Carbamoyl-phosphate synthase (glutamine-hydrolyzing) from Bacillota offers a binder a site of mixed chemistry. Leucine and aromatic side chains lie among glutamates, amides and an arginine, and much of the surface is loop. A binder has to cover the nonpolar parts without stranding a charge or burying an unpartnered polar group.

Target sequence, possibly a single domain of the enzyme: MKRYLILEDGSIYEGEGFGADCESSGEVVFTTGMTGYQEAITDQSYADQILVFTNPLIGNYGITLADYESLEPQIKGVVCHQVARHPDNWRMQTTLPKFLERLNIPGLQGIDTRELVKKLRIHGTLKGKITDSKENAVKIAQELKEKILLKV

Starting design, a 94-residue minibinder: GPPPRWRDLSEEEKEEADEILREFARIELGDEYDDELLDIEEIWDENPALFGLLFLILRRYRRSGRPWREARERYPGLFREAREFFREYLRRRR

Predicted structure:
């Protein structure tokens, strides 16, 4: 199924959806891939952010929950080049797509993350929205620009 | 590591999980609910990843005084999956 990341500057990135079937918005940030994807996704410092992974493939070891009662992910979305749908880890509990689906977090794969990260490095973070339609992209970009984020 | 099996829970956790998951089933199943047919240990061990996550979330809401309808609205996929699991479990036992 087609899914889009629309940035406040009007950029549109088209890919394939995974995880939850929902829309979400937040600051778009990237990680360099030095941290494992499960560790990054559960890192509370990324709260309210859409997380872009620079690794060519994520989810390849699935998800292994431990007693992470305090580590419920607070991210607003996952963006990557490719996600593994059939991980090669027989000890895993579930897959990354299923985990995100259960937690109502949308994902987007098939993105040129090198190009996206280059944009993010130039502009700093940009507000973005993961959505199923590009038809309203101009309106969405305008709404993102007008959004005031209260810092705590 | 693998998800905690029922036997890996403390006695306090077992008591809390039994209470929480029965309450979830009572609310979500309505007239389909049957307390005598539910074996929470068996249910948990059939899908520890699902019920571990559900338990974690519902316990957090309960401890913070937040109503579970807020959790249902936030995690509709989780609630739907768990509700359907309970329905199939009860259908097999009737």
């Amino acid at each position: 199924m087609k899914r889009y990341l629309i940035l406040e500057d009007g950029s549109i990135y088209e890919g394939e959806g995974f995880g939850a079937d929902c829309e979400s918005s937040g600051e778009v940030v990237f990680t360099t891939g030095m941290t494992g994807y499960q560790e990054a996704i559960t890192d509370q410092s990324y709260a309210d952010q859409i997380l872009v992974f620079t690794n060519p493939l994520i989810g390849n070891y699935g998800i292994t929950l431990a007693d992470y009662e305090s580590l419920e992910p607070q991210i607003k979305g996952v963006v990557c080049h490719q996600v593994a749908r059939h991980p090669d880890n027989w000890r895993m509990q579930t897959t990354l797509p299923k985990f995100l689906e259960r937690l109502n977090i949308p994902g987007l794969q098939g993105i040129d993350t090198r190009e996206l990260v280059k944009k993010l490095r130039i502009h700093g973070t940009l507000k973005g929205k993961i959505t199923d339609s590009k038809e309203n992209a101009v309106k969405i970009a305008q709404e993102l620009k007008e959004k005031i984020l209260l810092k705590v | 590591g693998p998800p905690p099996r029922w036997r890996d829970l403390s006695e306090e956790e077992k008591e809390e999980a039994d209470e929480i998951l029965r309450e979830f089933a009572r609310i979500e199943l309505g007239d389909e609910y049957d307390d005598e047919l539910l074996d929470i240990e068996e249910i948990w061990d059939e899908n520890p990843a699902l019920f571990g996550l559900l338990f974690l979330i519902l316990r957090r809401y309960r401890r913070s005084g937040r109503p579970w309808r807020e959790a249902r609205e936030r995690y509709p996929g989780l609630f739907r999956e768990a509700r359907e699991f309970f329905r199939e479990y009860l259908r097999r036992r009737r």

The site comprises the target's loop from L65 to Q74, loop residues Q93, T94 and N104, and a helix bearing F99, R102 and L103. The starting binder meets it mainly with helix 3 (positions 49 to 60 face the target), a stretch from R74 to E81, and its N-terminal loop.

All structures and outcomes here, whether binding rises, falls or holds, are computational predictions rather than measurements. Each mutant is built on the incumbent, the best design so far, and compared with it. Changed residues are always the binder's, and the partners they contact are the target's.

## Mutant 1

L56→M + I57→E ranks far lower than the starting design. L56 packs against target Y68 and I57 grazes L103, but the mutant has no reliable pose. A carboxylate beside a leucine, on a site that is already acidic, is a plausible liability, though the methionine may contribute.

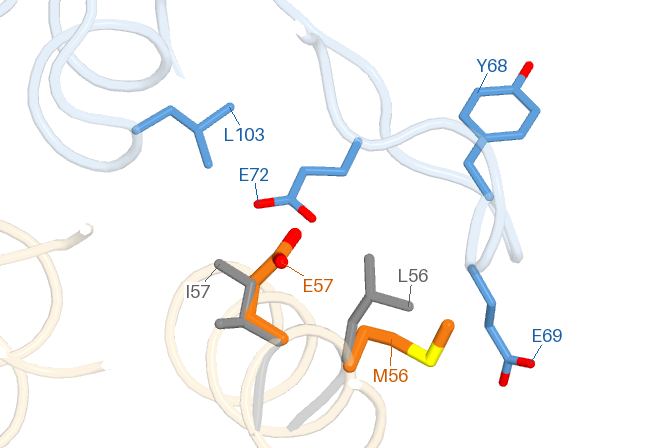
L56→M + I57→E laid onto the earlier pose near target Y68, E69, E72 and L103, with old side chains gray, new ones orange and target residues blue. Each close-up shows one of several predicted models, with close polar atoms joined by dashes; only those that persist from model to model count as bonds in the text.

## Mutant 2

I57→V + R74→Q + P76→N is a much poorer predicted binder, with no dependable placement on the target. Binder R74 hydrogen-bonds to target Q74 and, through its backbone, to N104, against which P76 packs. Removing a charge and a rigid proline together may unsettle this edge, while valine shortens the reach toward L103.

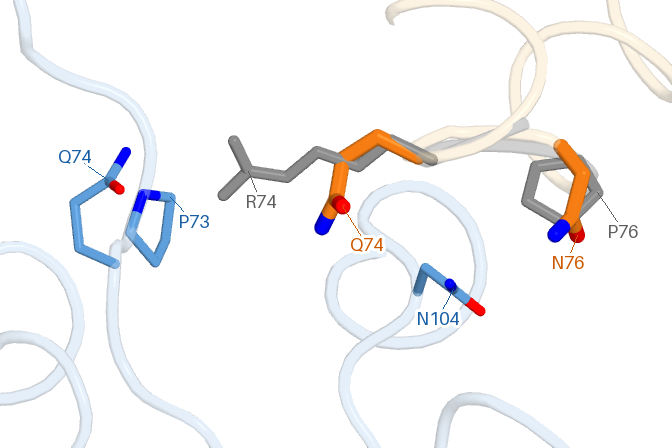
R74→Q and P76→N beside target P73, Q74 and N104.

## Mutant 3

The calculation favors P4→I + G52→V, which becomes the incumbent. P4 only brushes target Q93, whereas I4 packs against L65 and Y68. V52 lightly touches that same pair, where glycine had no lasting contact. Both changes bring hydrocarbon to a nonpolar patch, and valine is less flexible than glycine, so either could be responsible.

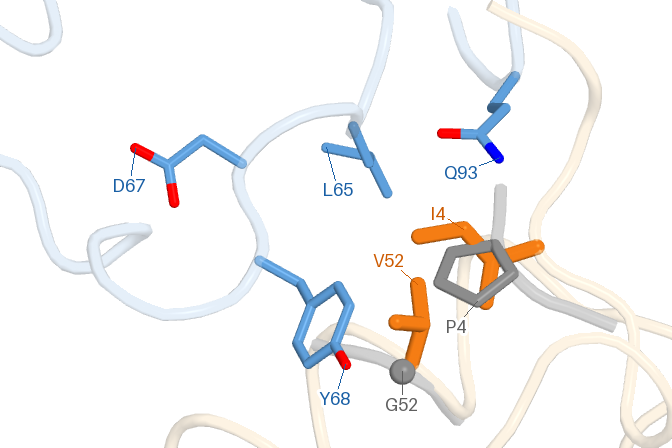
P4→I and G52→V with target L65, D67, Y68 and Q93.

## Mutant 4

L50→M + R74→K + L78→P falls far down the ranking, and its pose is uncertain. In the incumbent, L50 and L78 both lie against target R102, and the R74 backbone bonds to N104. Proline lacks the amide hydrogen a helix uses, so distortion of helix 5 is one possible cause.

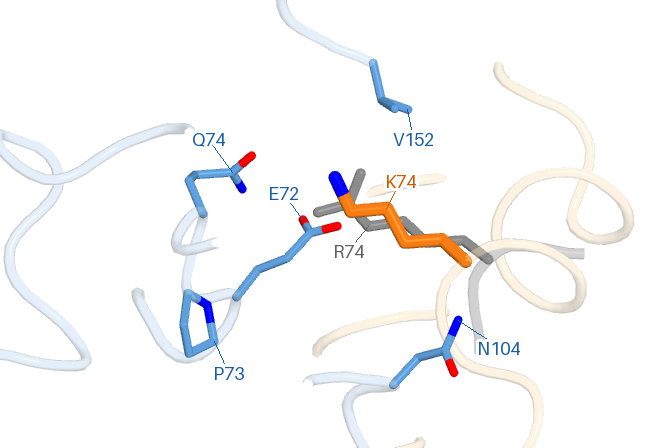
R74→K laid onto the earlier pose among target E72, P73, Q74, N104 and V152.

## Mutant 5

G1→D + A49→N + E81→Q is strongly disfavored by the calculation, which finds no convincing complex. G1 merely skims target T64 and R91, but A49 packs against Q93 and E81 forms a salt bridge with R102. Glutamine cannot supply that charge, and asparagine may crowd the space that alanine occupies.

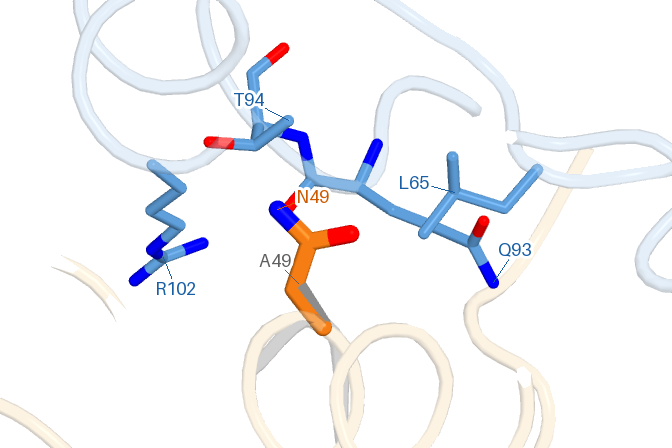
A49→N laid onto the earlier pose near target L65, Q93, T94 and R102.

## Mutant 6

L56→I + E81→P is a poorer predicted binder. Leucine reaches target Y68 and L71, while isoleucine, branching closer to the backbone, keeps only Y68. Proline gives up the salt bridge to R102. Elsewhere, binder V52 gains L65 and L53 gains F99, but I4 loses Y68, and the new packing apparently fails to compensate.

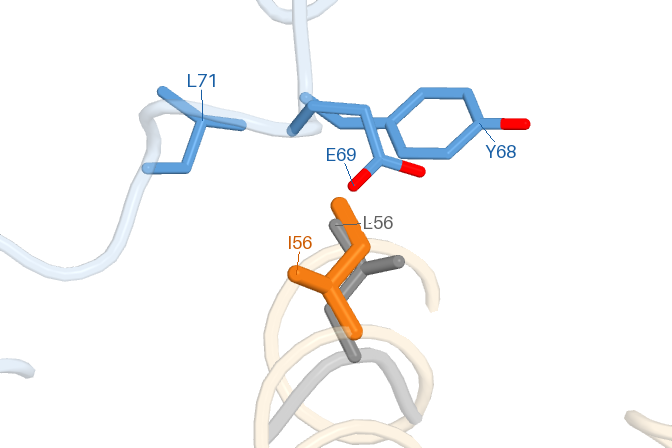
L56→I next to target Y68, E69 and L71.

## Mutant 7

I4→F + A49→S ranks higher and takes over as incumbent. S49 keeps alanine's packing on target Q93 and adds hydrogen bonds to the Q93 backbone and to R102. A small hydroxyl seems well suited to this polar spot. However, position 4 also shifts from L65 and Y68 to Q93, and binder V52 settles against L65, so serine cannot take sole credit.

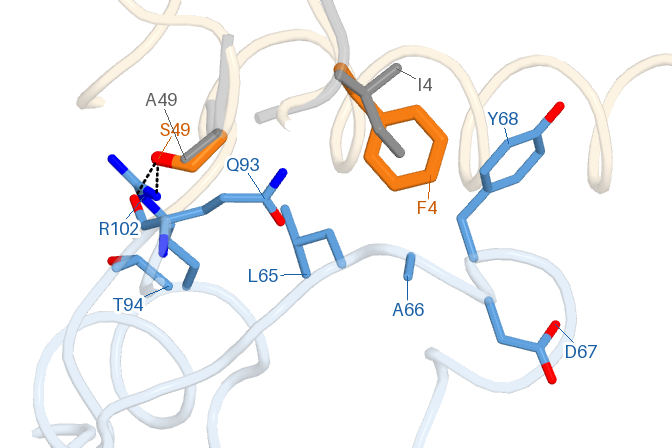
A49→S and I4→F with target L65, Y68, Q93, T94 and R102.

## Mutant 8

With L50→Y + L53→A, predicted binding drops sharply and no pose can be trusted. Both leucines lie against target R102, and L53 also covers L103. Arginine has a hydrocarbon stem that leucine can pack along. Alanine probably leaves a hollow there, and tyrosine may be too bulky.

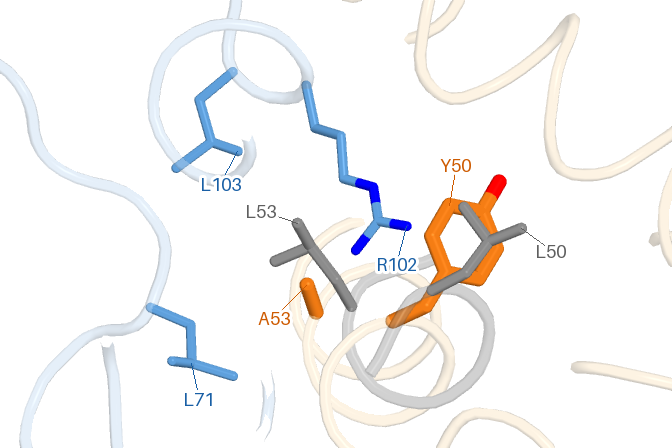
L53→A and L50→Y near target L71, R102 and L103.

## Mutant 9

P3→L + R74→M ranks lower. L3 gains a backbone hydrogen bond to target Q93, which proline only grazes. M74 keeps the backbone bond to N104 but loses arginine's salt bridge with E72 and its hydrogen bond to target Q74. Methionine offers length without charge, which likely explains part of the decline.

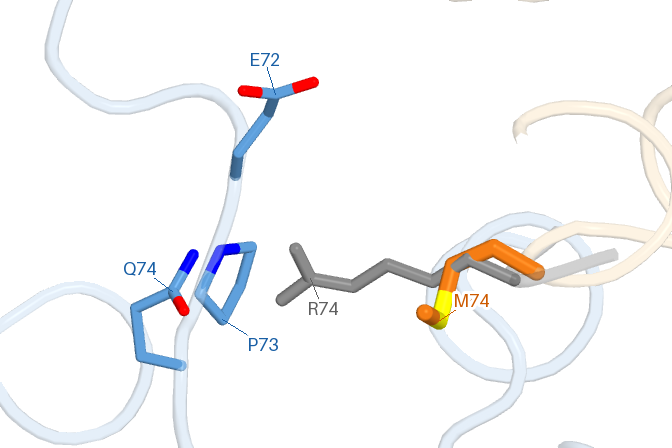
R74→M beside target E72, P73 and Q74.

## Mutant 10

P3→S + R74→M + Y75→K is a far poorer predicted binder. Position 3 still just brushes target Q93, and M74 again forfeits the bonds to E72 and target Q74. Y75 hydrogen-bonds to E72 and packs against E72 and L103; lysine keeps L103 and makes a salt bridge with E72. Moving the charge along by a residue does not rescue the design, perhaps because the ring's packing matters too.

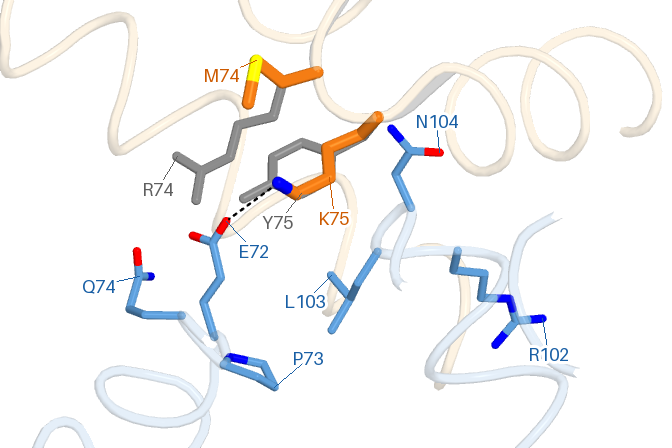
Y75→K and R74→M with target E72, Q74, R102, L103 and N104.

## Mutant 11

L9→F + L53→M is a better predicted binder and is carried forward. F9 packs against target Y68, where leucine made no consistent contact. M53 retains R102 and L103 and extends to F99, as a longer, flexible side chain can. Each change adds nonpolar contact, and their shares of the gain are unresolved.

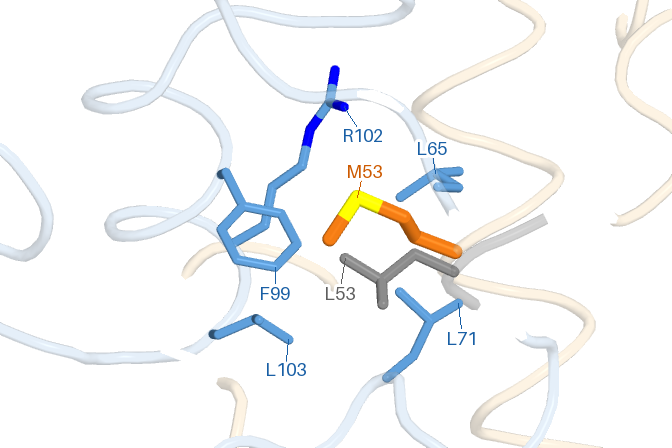
L53→M among target L65, L71, F99, R102 and L103.

## Mutant 12

The calculation heavily disfavors E13→M + M53→W + P76→S and cannot place it with confidence. E13 scarcely reaches target Y68, whereas M53 fits against F99, R102 and L103, and P76 against N104. A rigid indole may overfill the space that methionine adapts to, and serine may loosen the start of helix 5.

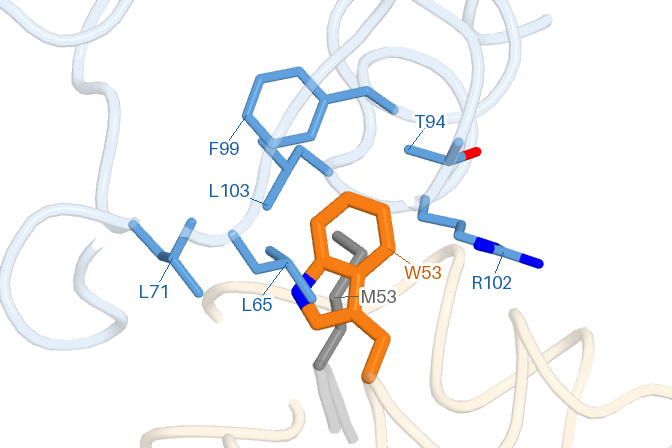
M53→W among target L65, L71, T94, F99, R102 and L103.

## Mutant 13

P2→G + F4→P ranks much lower. Position 2 trades packing on target A66 for a backbone hydrogen bond to Q93. Position 4 moves from Q93 to Y68, and binder P3 takes up packing on Q93. These exchanges do not account for so large a fall, though glycine may make the loop costlier to order.

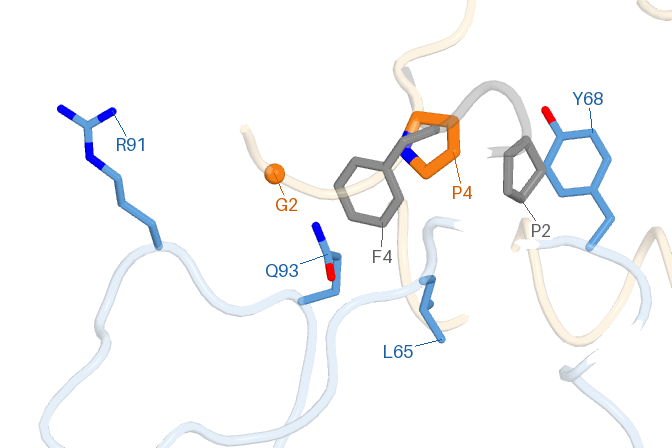
P2→G and F4→P, with the old binder laid onto the new pose, near target L65, Y68, R91 and Q93.

## Mutant 14

E13→R + L56→I is disfavored by the calculation. R13 hydrogen-bonds to target Y68, which glutamate only skims, and binder F4 gains L65. Against that, I56 again keeps Y68 but loses L71, and binder R74 loses its salt bridge with E72. The repeated loss of L71 suggests that leucine's shape fits this loop better.

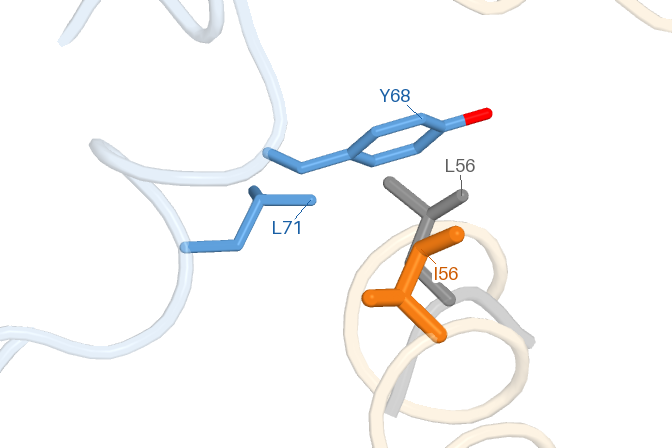
L56→I beside target Y68 and L71.

## Mutant 15

V52→I + R74→K ranks below the incumbent. Valine packs against target L65, whereas the larger isoleucine only brushes L65 and L71. Lysine preserves the E72 salt bridge and the backbone bond to N104, but lacks arginine's packing on E72. Both changes are conservative, yet each seems to loosen the fit.

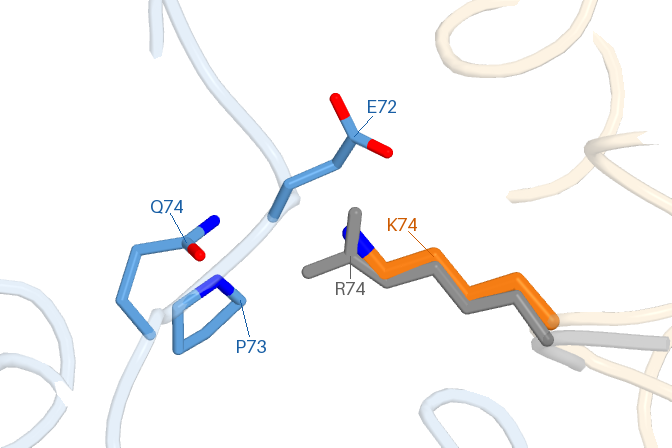
R74→K next to target E72, P73 and Q74.

## Mutant 16

R59→H + R60→F + L78→N is a much poorer predicted binder, without a credible pose. R59 lightly touches target Y68 and E69, while R60 hydrogen-bonds to the E69 backbone and both packs and pairs with E72. The mutant puts rings in place of positive charges beside this acidic loop, and a polar amide where L78 lies against R102. Any of these could be costly.

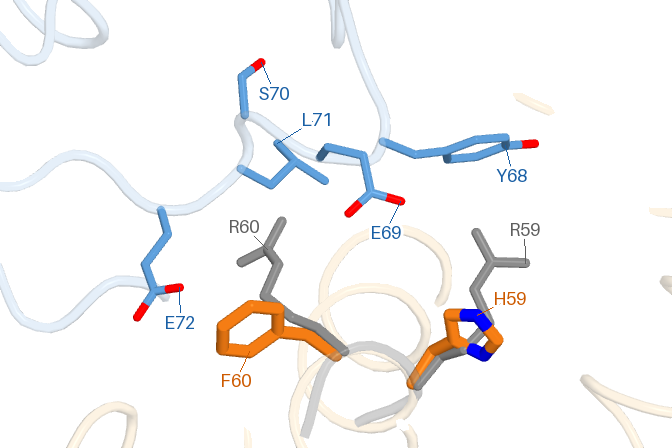
R60→F and R59→H laid onto the earlier pose along target Y68 to E72.

## Mutant 17

F4→I + E46→D + R60→G ranks higher and becomes the incumbent. Position 4 stays on target Q93, and position 46 has no lasting contact in either form. G60 surrenders arginine's bonds to E69 and E72 and only grazes S70. Meanwhile binder R59 takes over the hydrogen bond to the E69 backbone, L56 gains S70, and S49 gains T94. Removing a long side chain may let helix 3 sit closer. R60 is evidently dispensable here, so mutant 16 probably suffers from more than the loss of its charge.

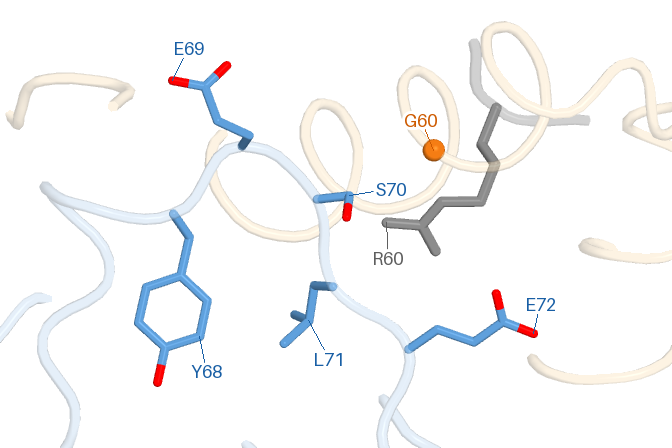
R60→G along target Y68, E69, S70, L71 and E72.

## Mutant 18

P2→H + L56→W + E81→W is strongly disfavored, and its placement is unreliable. P2 touches the target only lightly, but L56 by now nestles among L65, Y68, E69, S70 and L71. Tryptophan probably cannot fit there, and at position 81 it removes the salt bridge with R102.

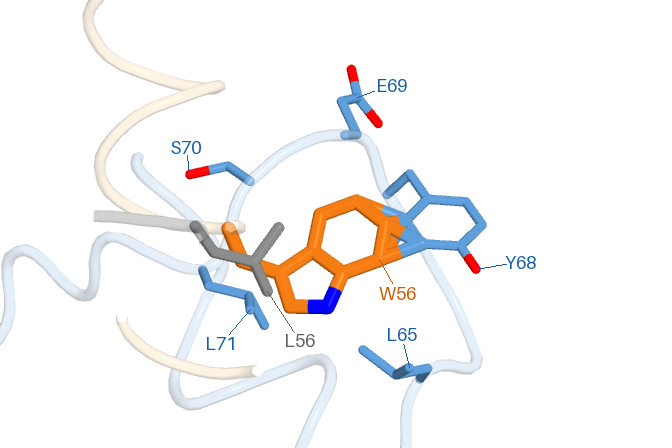
L56→W among target L65, Y68, E69, S70 and L71.

## The final design and what the target wants

Mutant 17 is the best design overall. It has a confidently modelled interface and is a far better predicted binder than the start, from which it differs by P4→I + L9→F + E46→D + A49→S + G52→V + L53→M + R60→G.

Final sequence: GPPIRWRDFSEEEKEEADEILREFARIELGDEYDDELLDIEEIWDDNPSLFVMLFLILRGYRRSGRPWREARERYPGLFREAREFFREYLRRRR

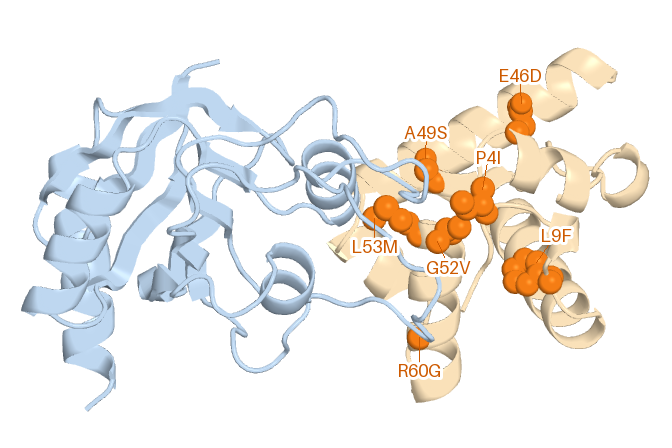
The whole final complex, with the target pale blue, the binder pale orange and side chains that differ from the start as orange spheres.

Every mutant combines changes, so preferences at single positions are inferences. The predictions favor a nonpolar center of medium-sized side chains on binder helix 3: valine at 52 against target L65, methionine at 53 against L71, F99, R102 and L103, leucine at 56 in the L65 to L71 loop, and isoleucine at 57 against L71.

Around target R102, they favor leucines at binder positions 50 and 78 for packing, a small hydrogen-bonding serine at 49, and glutamate at 81 for the salt bridge. At the edges, binder Y75 covers L103, and isoleucine or phenylalanine at 4 rests on Q93.

Along the target's acidic loop, the predictions favor arginines. In the final model, binder R59 and R63 pair with E69, and R66 and R74 with E72, while position 60 can be as small as glycine. Every mutant that replaces R74 ranks lower, even with lysine.

The calculations argue against tryptophan at 53 or 56, alanine at 53, isoleucine at 56, a negative charge at 57, proline at 78 or 81, and losing the charge at 74 or 81.